The surface covered by the binder consisted of an exposed helix, the acidic loop that follows it, and a neighbouring strand bearing basic side chains. It belongs to the 16S rRNA (guanine(966)-N(2))-methyltransferase RsmD from Actinomycetes, and the binder was a minibinder of 67 residues. All structures described here, and every gain, loss or lack of change in binding, were computed rather than measured.

Target sequence: MTRIVAGSAGGRRLEVPPKGTRPTSERVREALFNSLETMLDIEGLRVLDLYGGSGALGFEALSRGAGHATFVESDRRAAQVLKRNATALGFRDVRVEQAKAETLTATTADEPYDVVLADPPYDLSAELLQRVLDGLVAHGWVGPGSVVVVERAVRSGDPEWPAPLEAVRSKRYGDTAVHWAVIDER

Starting binder sequence: EWEPDEDDLRDVLINTAKAFAAWREAIAEGASLDEQEKQLREFLRRLEKMAEVLEQDLRVRRRRAAQ

A model of the two together, with the target as the first chain:
């Protein structure tokens, strides 16, 4: 059962895609967004959710006041669930990209995102995640002031952040770790 | 349930101070009154967030002391 924690849609439930999707725990999501809001004012910001799933991360951001969210999801059924959740919650500034994260981030972004959220599946290799992170920088998906947050199993180790992203923290919640990097403003 | 850590406390303080500075800078640079108001409201939102984080920190500290 996946529920939005806070904001305009706080308490609302999300439809969860069929088998194969592990939702971020409500506790981890609450901590992630409370910490994010100490770093920036989310109001009006552009958010990229790289491994959309049910949309728990991106819809939490929208509920807390983000101005736009793009969800990236390679699975067709999960992408349809994202669209249904967006409609049910009444969020209008939503884009669903049915693509693999590594494929999309290898293309040039129209403009950078302020916040990038990634909760990849457990079995995503470190090498593939690294390609996604490299693509964010190389192809303009992030820029000055951007924050990137990656949720991984603790056993997967820390991501290597491509410059100009700089690691700022990693925080452990049981077997899950959340890793943070930023690009300094100018 | 959320337990702010020292990084959260430091970040909320620093970013509240930056919002204050942005408001005062908009005034000094002669920005429009609409822009000055926008910056003030952003600072006030940050100030409210800082108060919430500090109160949560106190609740956590009280809970730990009671154990």
């Amino acid at each position: 059962m996946t529920r939005i924690v806070a904001g305009s849609a706080g308490g609302r439930r999300l439809e969860v895609p069929p088998k194969g999707t592990r939702p971020t725990s409500e506790r981890v999501r609450e901590a992630l967004f409370n910490s994010l809001e100490t770093m920036l004012d989310i109001e009006g910001l552009r958010v990229l959710d790289l491994y959309g799933g049910s949309g728990a991360l991106g819809f939490e951001a929208l509920s807390r006041g983000a101005g736009h969210a793009t969800f990236v999801e390679s699975d067709r059924r999960a992408a349809q669930v994202l669209k249904r959740n967006a409609t049910a919650l009444g969020f209008r500034d939503v884009r669903v990209e049915q693509a693999k994260a590594e494929t999309l981030t290898a293309t040039t972004a129209d403009e950078p995102y302020d916040v990038v959220l990634a909760d990849p599946p457990y079995d995503l290799s470190a090498e593939l995640l690294q390609r996604v992170l490299d693509g964010l920088v190389a192809h303009g998906w992030v820029g000055p002031g951007s924050v990137v947050v990656v949720e991984r199993a603790v056993r997967s180790g820390d991501p290597e952040w491509p410059a100009p992203l700089e690691a700022v923290r990693s925080k452990r919640y049981g077997d899950t770790a959340v890793h943070w990097a930023v690009i300094d403003e100018r | 349930e959320w337990e702010p850590d020292e990084d959260d406390l430091r970040d909320v303080l620093i970013n509240t101070a930056k919002a204050f500075a942005a408001w005062r800078e908009a005034i000094a640079e002669g920005a429009s009154l609409d822009e000055q108001e926008k910056q003030l409201r952003e600072f006030l939102r940050r100030l409210e967030k800082m108060a919430e984080v500090l109160e949560q920190d106190l609740r956590v500290r009280r809970r730990r002391a009671a154990q």

In the starting model, the binder's N-terminal loop and first helix lay against the target's helix and reached Arg169 and Lys171 on its strand. The binder's second helix met the target from Glu37 to Asp41. Each step applied one or two edits to the running best, initially this design.

In the first step, D5Q and R46K in the binder were expected to lower affinity for the target. Asp5, in the loop, had formed a salt bridge with target Lys171, and Arg46, in the second helix, had hydrogen-bonded to the backbone of target Glu37, Thr38 and Leu40. The variant docked differently, with Gln5 bonding to the backbone of target Arg172, and Lys46 pairing with Glu37 but lying near the like-charged target Arg64. Either edit could have been responsible.

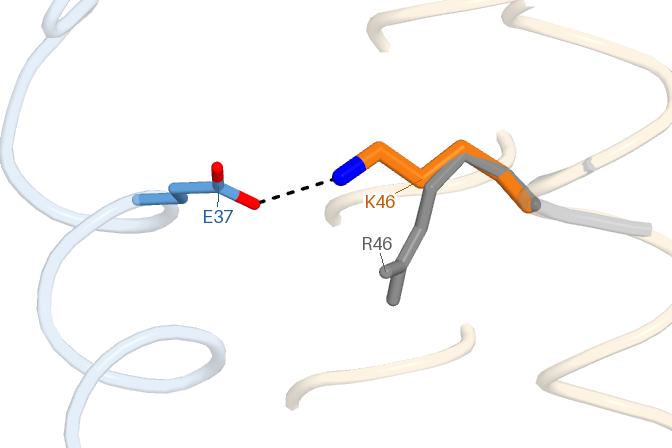
R46K beside target Glu37, with the old binder laid onto the new pose, the old side chain gray, the new one orange and target residues blue. These views use one predicted model apiece and draw its polar contacts as dashes; some don't hold up in repeat predictions, and the text doesn't count them.

The R46M variant was set against the running best, and its predicted binding was found to be far inferior. Met46 made no lasting contact, and the pose changed. Methionine cannot donate hydrogen bonds as a guanidinium group does, which suggested that this version of the binder relied on Arg46 to hold the end of the target helix.

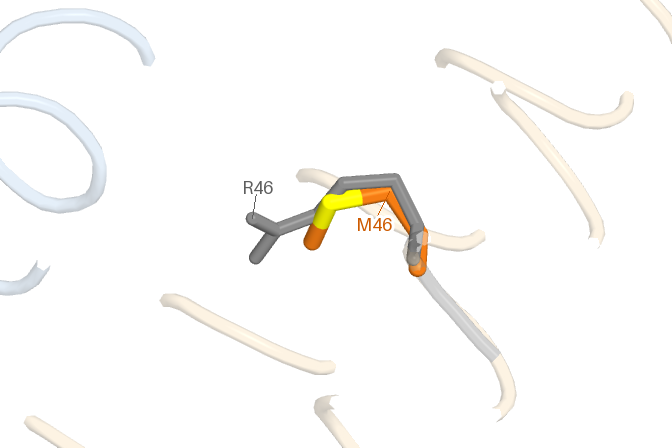
R46M, with the old binder laid onto the new pose and no target residue near enough to draw.

Applied to the running best, D7P strongly disfavored binding in the model. Asp7, in the first helix, had rested against target Arg169, whereas Pro7 had no stable partner. The binder shifted, gaining some contacts but losing those of Trp2 with target Asn34 and the hydrogen bond of Asp8 with target Ser35. Proline, lacking a backbone amide hydrogen, may have altered the start of the helix.

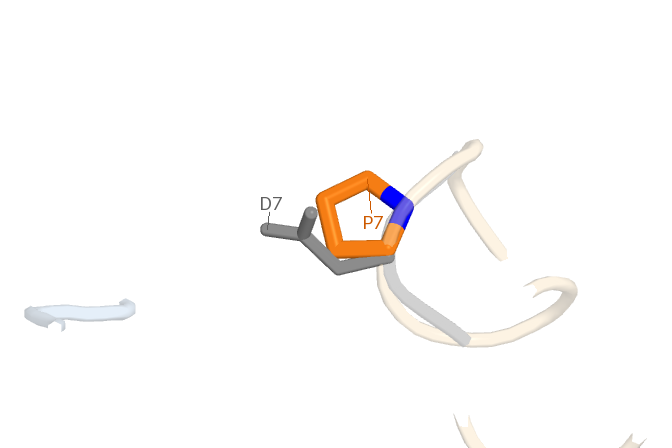
D7P, with the old binder laid onto the new pose and no target residue within drawing range.

E1V and V12F together were expected to reduce affinity sharply. The binder's Glu1 had formed a salt bridge with target Arg27, though close to the like-charged Glu30, and its Val12 had sat against target Thr38. The variant could not be placed reliably. The lost charge and crowding by the larger phenylalanine were both plausible causes.

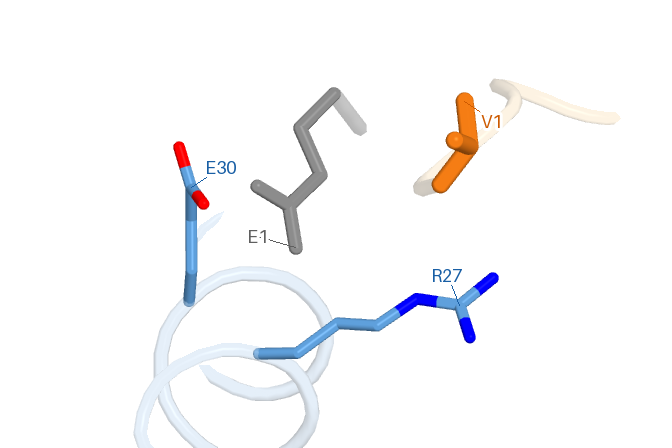
E1V with target Arg27 and Glu30, the variant laid onto the earlier pose.

When W2H was compared with the running best, its computed binding proved much weaker. The binder's Trp2 had lain across Ala31, Asn34 and Thr38 of the target helix, and with histidine no dependable pose emerged. The smaller, more polar ring probably covered this patch poorly.

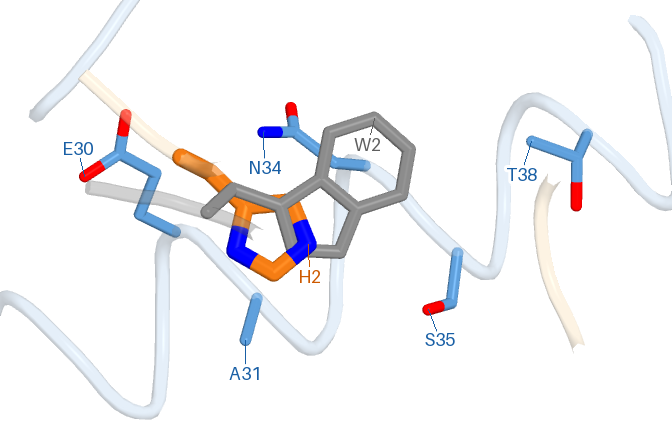
W2H with target Glu30, Ala31, Asn34, Ser35 and Thr38.

The next step, E1D with E3N, was predicted to disfavor binding. The shorter Asp1 only grazed target Arg27, and binder position 3 had no steady partner before or after. As the pose shifted, Trp2 left target Ala31 and Asn34 for Arg27, and Asp8 lost its hydrogen bond to Ser35. The reduced reach of aspartate may have mattered, although it was not tested alone.

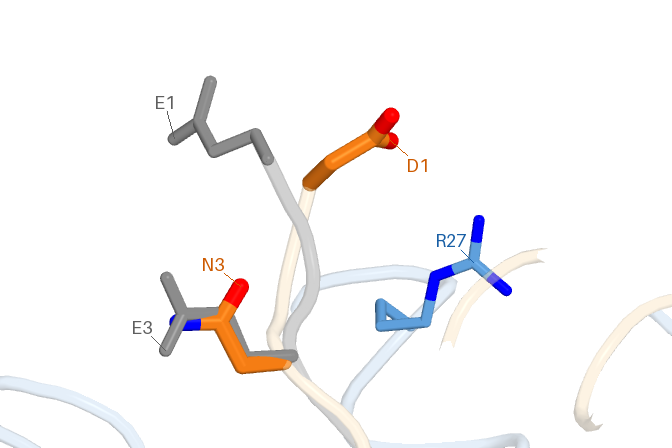
E1D and E3N with target Arg27, the old binder laid onto the new pose.

E1K and D8P in the binder were expected to lower affinity greatly. No trustworthy pose was obtained. Lysine put a positive charge where Glu1 had paired with target Arg27, while proline removed a helical aspartate that had both hydrogen-bonded to target Ser35 and paired with Lys171. Either change might have sufficed.

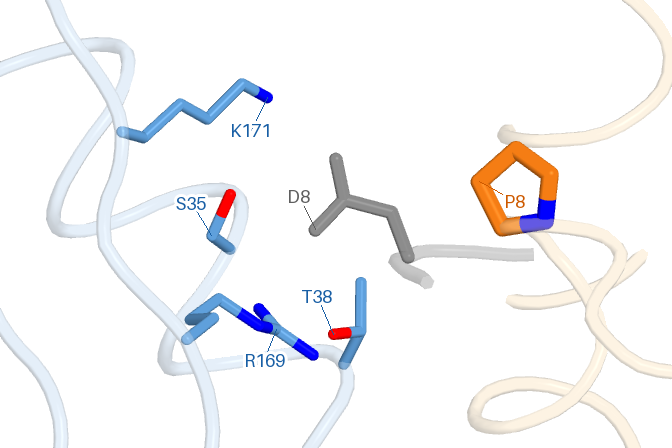
D8P with target Ser35, Thr38, Arg169 and Lys171, the variant laid onto the earlier pose.

The predicted binding of the D11H variant was essentially indistinguishable from that of the running best, which was retained. In the first helix, His11 kept the packing of Asp11 against target Thr38 and Met39 but gave up its salt bridge to Arg169, which the binder's Asp5 took over. Asp8 lost its pairing with target Lys171, and the binder's Lys49 its packing against target Glu37. A charge at position 11 thus appeared dispensable.

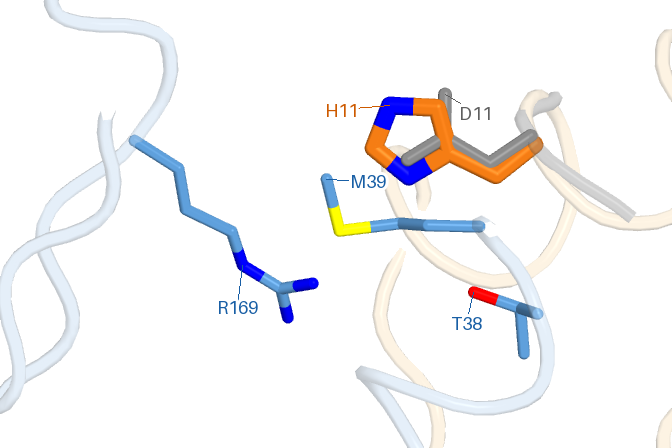
D11H with target Thr38, Met39 and Arg169.

Applied to the running best, D11N favored binding in the model and was carried forward. Asn11 also packed against target Thr38 and Met39, and again Asp5 acquired Arg169 while Asp8 released Lys171. This time Lys49 kept its packing. A neutral side chain the size of aspartate may have been easier to bury than a carboxylate and easier to fit than a histidine ring, though the contacts did not settle this.

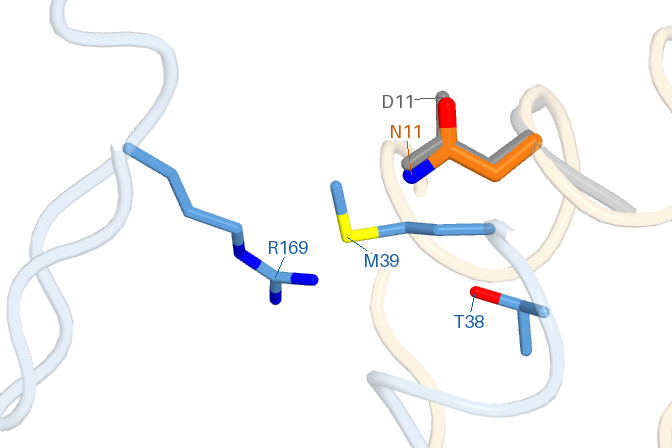
D11N with target Thr38, Met39 and Arg169.

K49E was expected to weaken binding severely. Lys49, in the second helix, had packed against target Glu37 and formed a salt bridge with it. Reversing the charge presumably turned attraction into repulsion, and the complex could no longer be modelled with confidence.

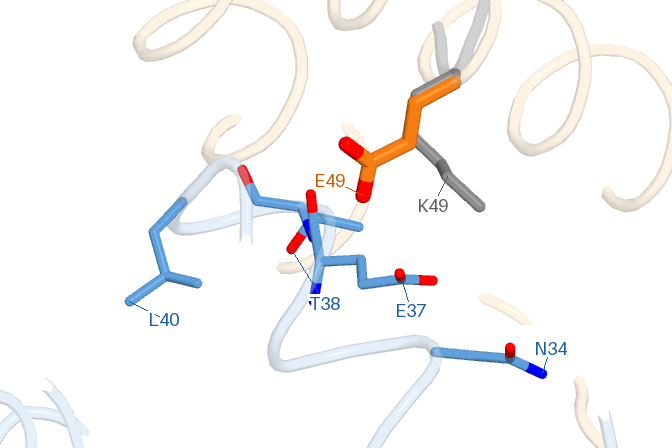
K49E with target Asn34, Glu37, Thr38 and Leu40, the variant laid onto the earlier pose.

The variant carrying D7E and Q39K was superior to the running best in predicted binding, and both edits were kept. Asp7 had by then only brushed target Arg169, whereas the longer Glu7 packed against it. Neither glutamine nor lysine at binder position 39 engaged the target steadily. The added reach at position 7 was the visible change, but the gain could be assigned only to the pair.

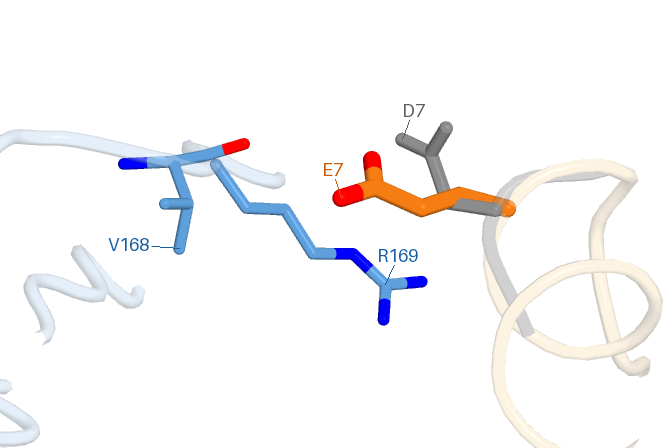
D7E with target Val168 and Arg169.

Applied together, E42R and R46M were computed to favor binding and entered the running best. The binder's Glu42 had scarcely met target Asp41, and Arg42 now packed against it. Met46 kept a contact with Asp41 but gave up the backbone hydrogen bonds of Arg46, while the binder's Asn15 exchanged a hydrogen bond to target Met39 for packing. R46M alone had been very unfavorable in the starting design. Replacing an acid with a base beside the acidic loop may have compensated here, as may the edits accepted in between.

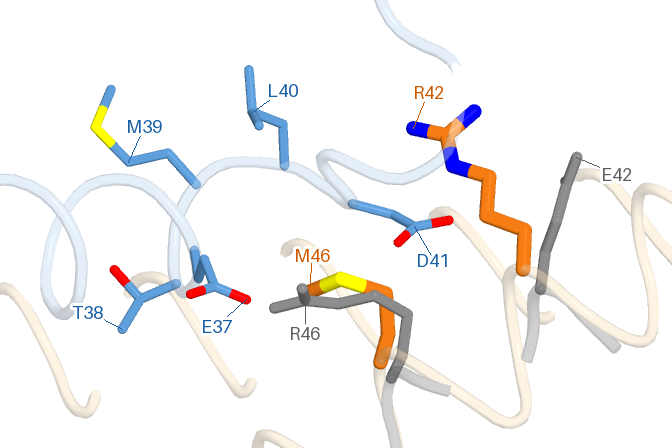
E42R and R46M with target Glu37, Thr38, Met39, Leu40 and Asp41.

E48K and K49Y in the binder were expected to lower affinity substantially. Glu48 had made no steady contact, but Lys49 had still been paired with target Glu37, and the variant had no reliable pose. Tyrosine could not supply that salt bridge, which agreed with the K49E result, although a contribution from E48K was not excluded.

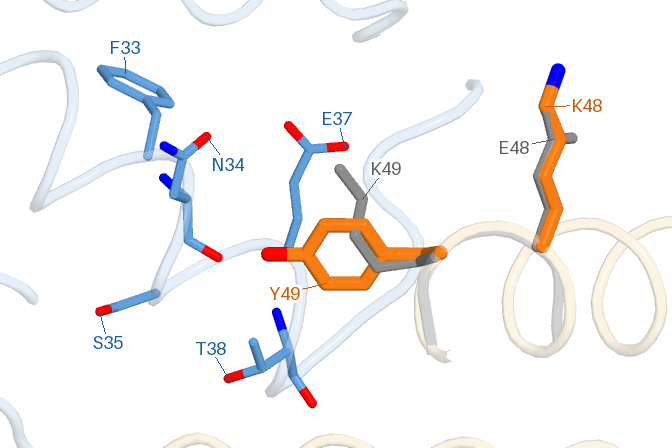
E48K and K49Y with target Phe33, Asn34, Ser35, Glu37 and Thr38, the variant laid onto the earlier pose.

Set against the running best, the variant with E3Y and D5N showed inferior predicted binding. Binder position 3 only skimmed target Lys171 with either side chain. Asp5 had formed salt bridges with both Arg169 and Lys171, whereas Asn5 hardly reached them, and the binder's Asp8 lost its packing against target Ser35. Loss of the charge at position 5 was the likelier cause, as it had also accompanied the decline with D5Q, but neither edit was isolated.

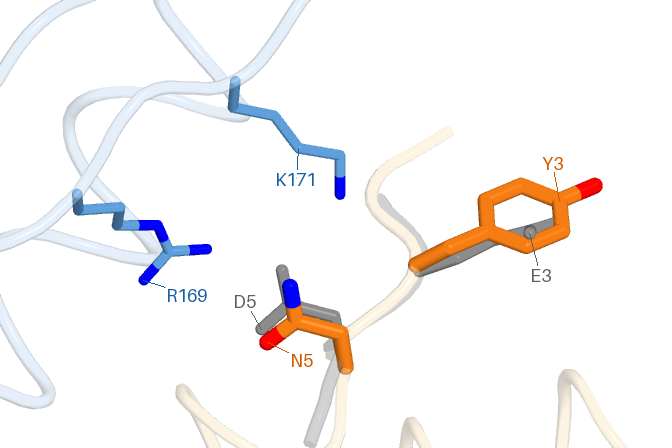
E3Y and D5N with target Arg169 and Lys171.

W2F with E7T was roughly binding-neutral in the model and was not adopted. Phe2 retained the contacts of Trp2 with target Ala31 and Asn34, though not with Glu30, and Thr7 lay against Arg169 without the salt bridge of Glu7. New hydrogen bonds, from the binder's Asn15 to the backbone of target Met39 and from Lys49 to target Asn34, may have offset these losses. Unlike histidine, a nonpolar ring seemed an adequate substitute for tryptophan.

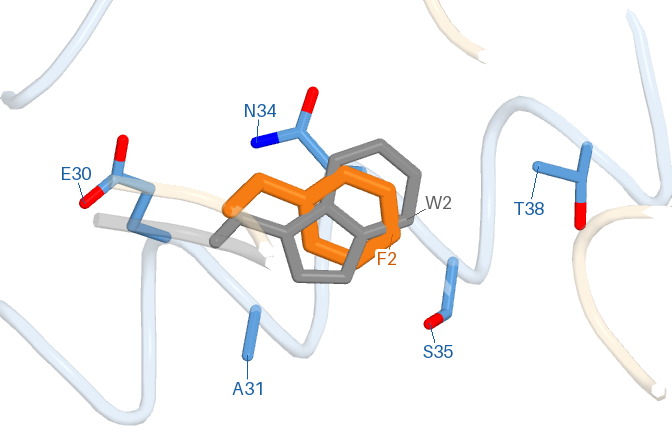
W2F with target Glu30, Ala31, Asn34, Ser35 and Thr38.

E3M and E7D were expected to leave affinity about intact, and the running best was unchanged. Met3, like Glu3, made only glancing contact with target Lys171. Asp7 fell back from target Arg169, and the binder's Trp2 lost contact with target Glu30. That this apparently cost little cautioned against crediting the earlier gain to D7E alone.

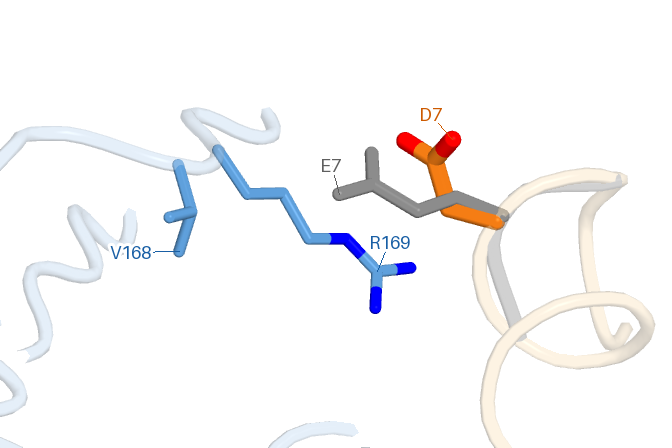
E7D with target Val168 and Arg169.

The best design overall therefore carried D7E, D11N, Q39K, E42R and R46M. Its predicted binding was far better than that of the starting design, and its interface was modelled with confidence.

Final binder sequence: EWEPDEEDLRNVLINTAKAFAAWREAIAEGASLDEQEKKLRRFLRMLEKMAEVLEQDLRVRRRRAAQ

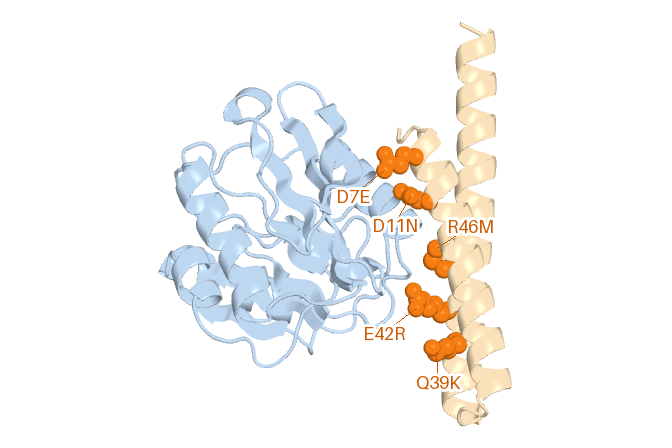
The whole final complex, with the target pale blue, the binder pale orange and the side chains that differ from the start as orange spheres.

Taken together, the predictions favored a binder that covered the target helix and met the charges on either side with opposite ones. On the helix, they favored tryptophan or perhaps phenylalanine at binder position 2, over target Ala31 and Asn34, and a small neutral amide at position 11, against Thr38. The binder's Asp8 bonded to target Ser35, its Val12 lay against Thr38, and its Asn15 engaged Thr38 and Met39, although none of these was varied alone. Toward target Arg169 and Lys171, an acid at position 5 appeared preferable, while position 7 accepted glutamate, aspartate or threonine in the combinations tried. On the acidic side, the models favored Lys49 opposite target Glu37, with Arg42 and the untested Arg45 beside Asp41.

The predictions argued against histidine at position 2, proline early in the first helix, and loss of the positive charge at position 49. Replacing Arg46 was favorable only in the later design that also gained Arg42. Changes to Glu1 and the introduction of a bulky residue at position 12 also warranted caution, though these were only ever tested alongside another edit.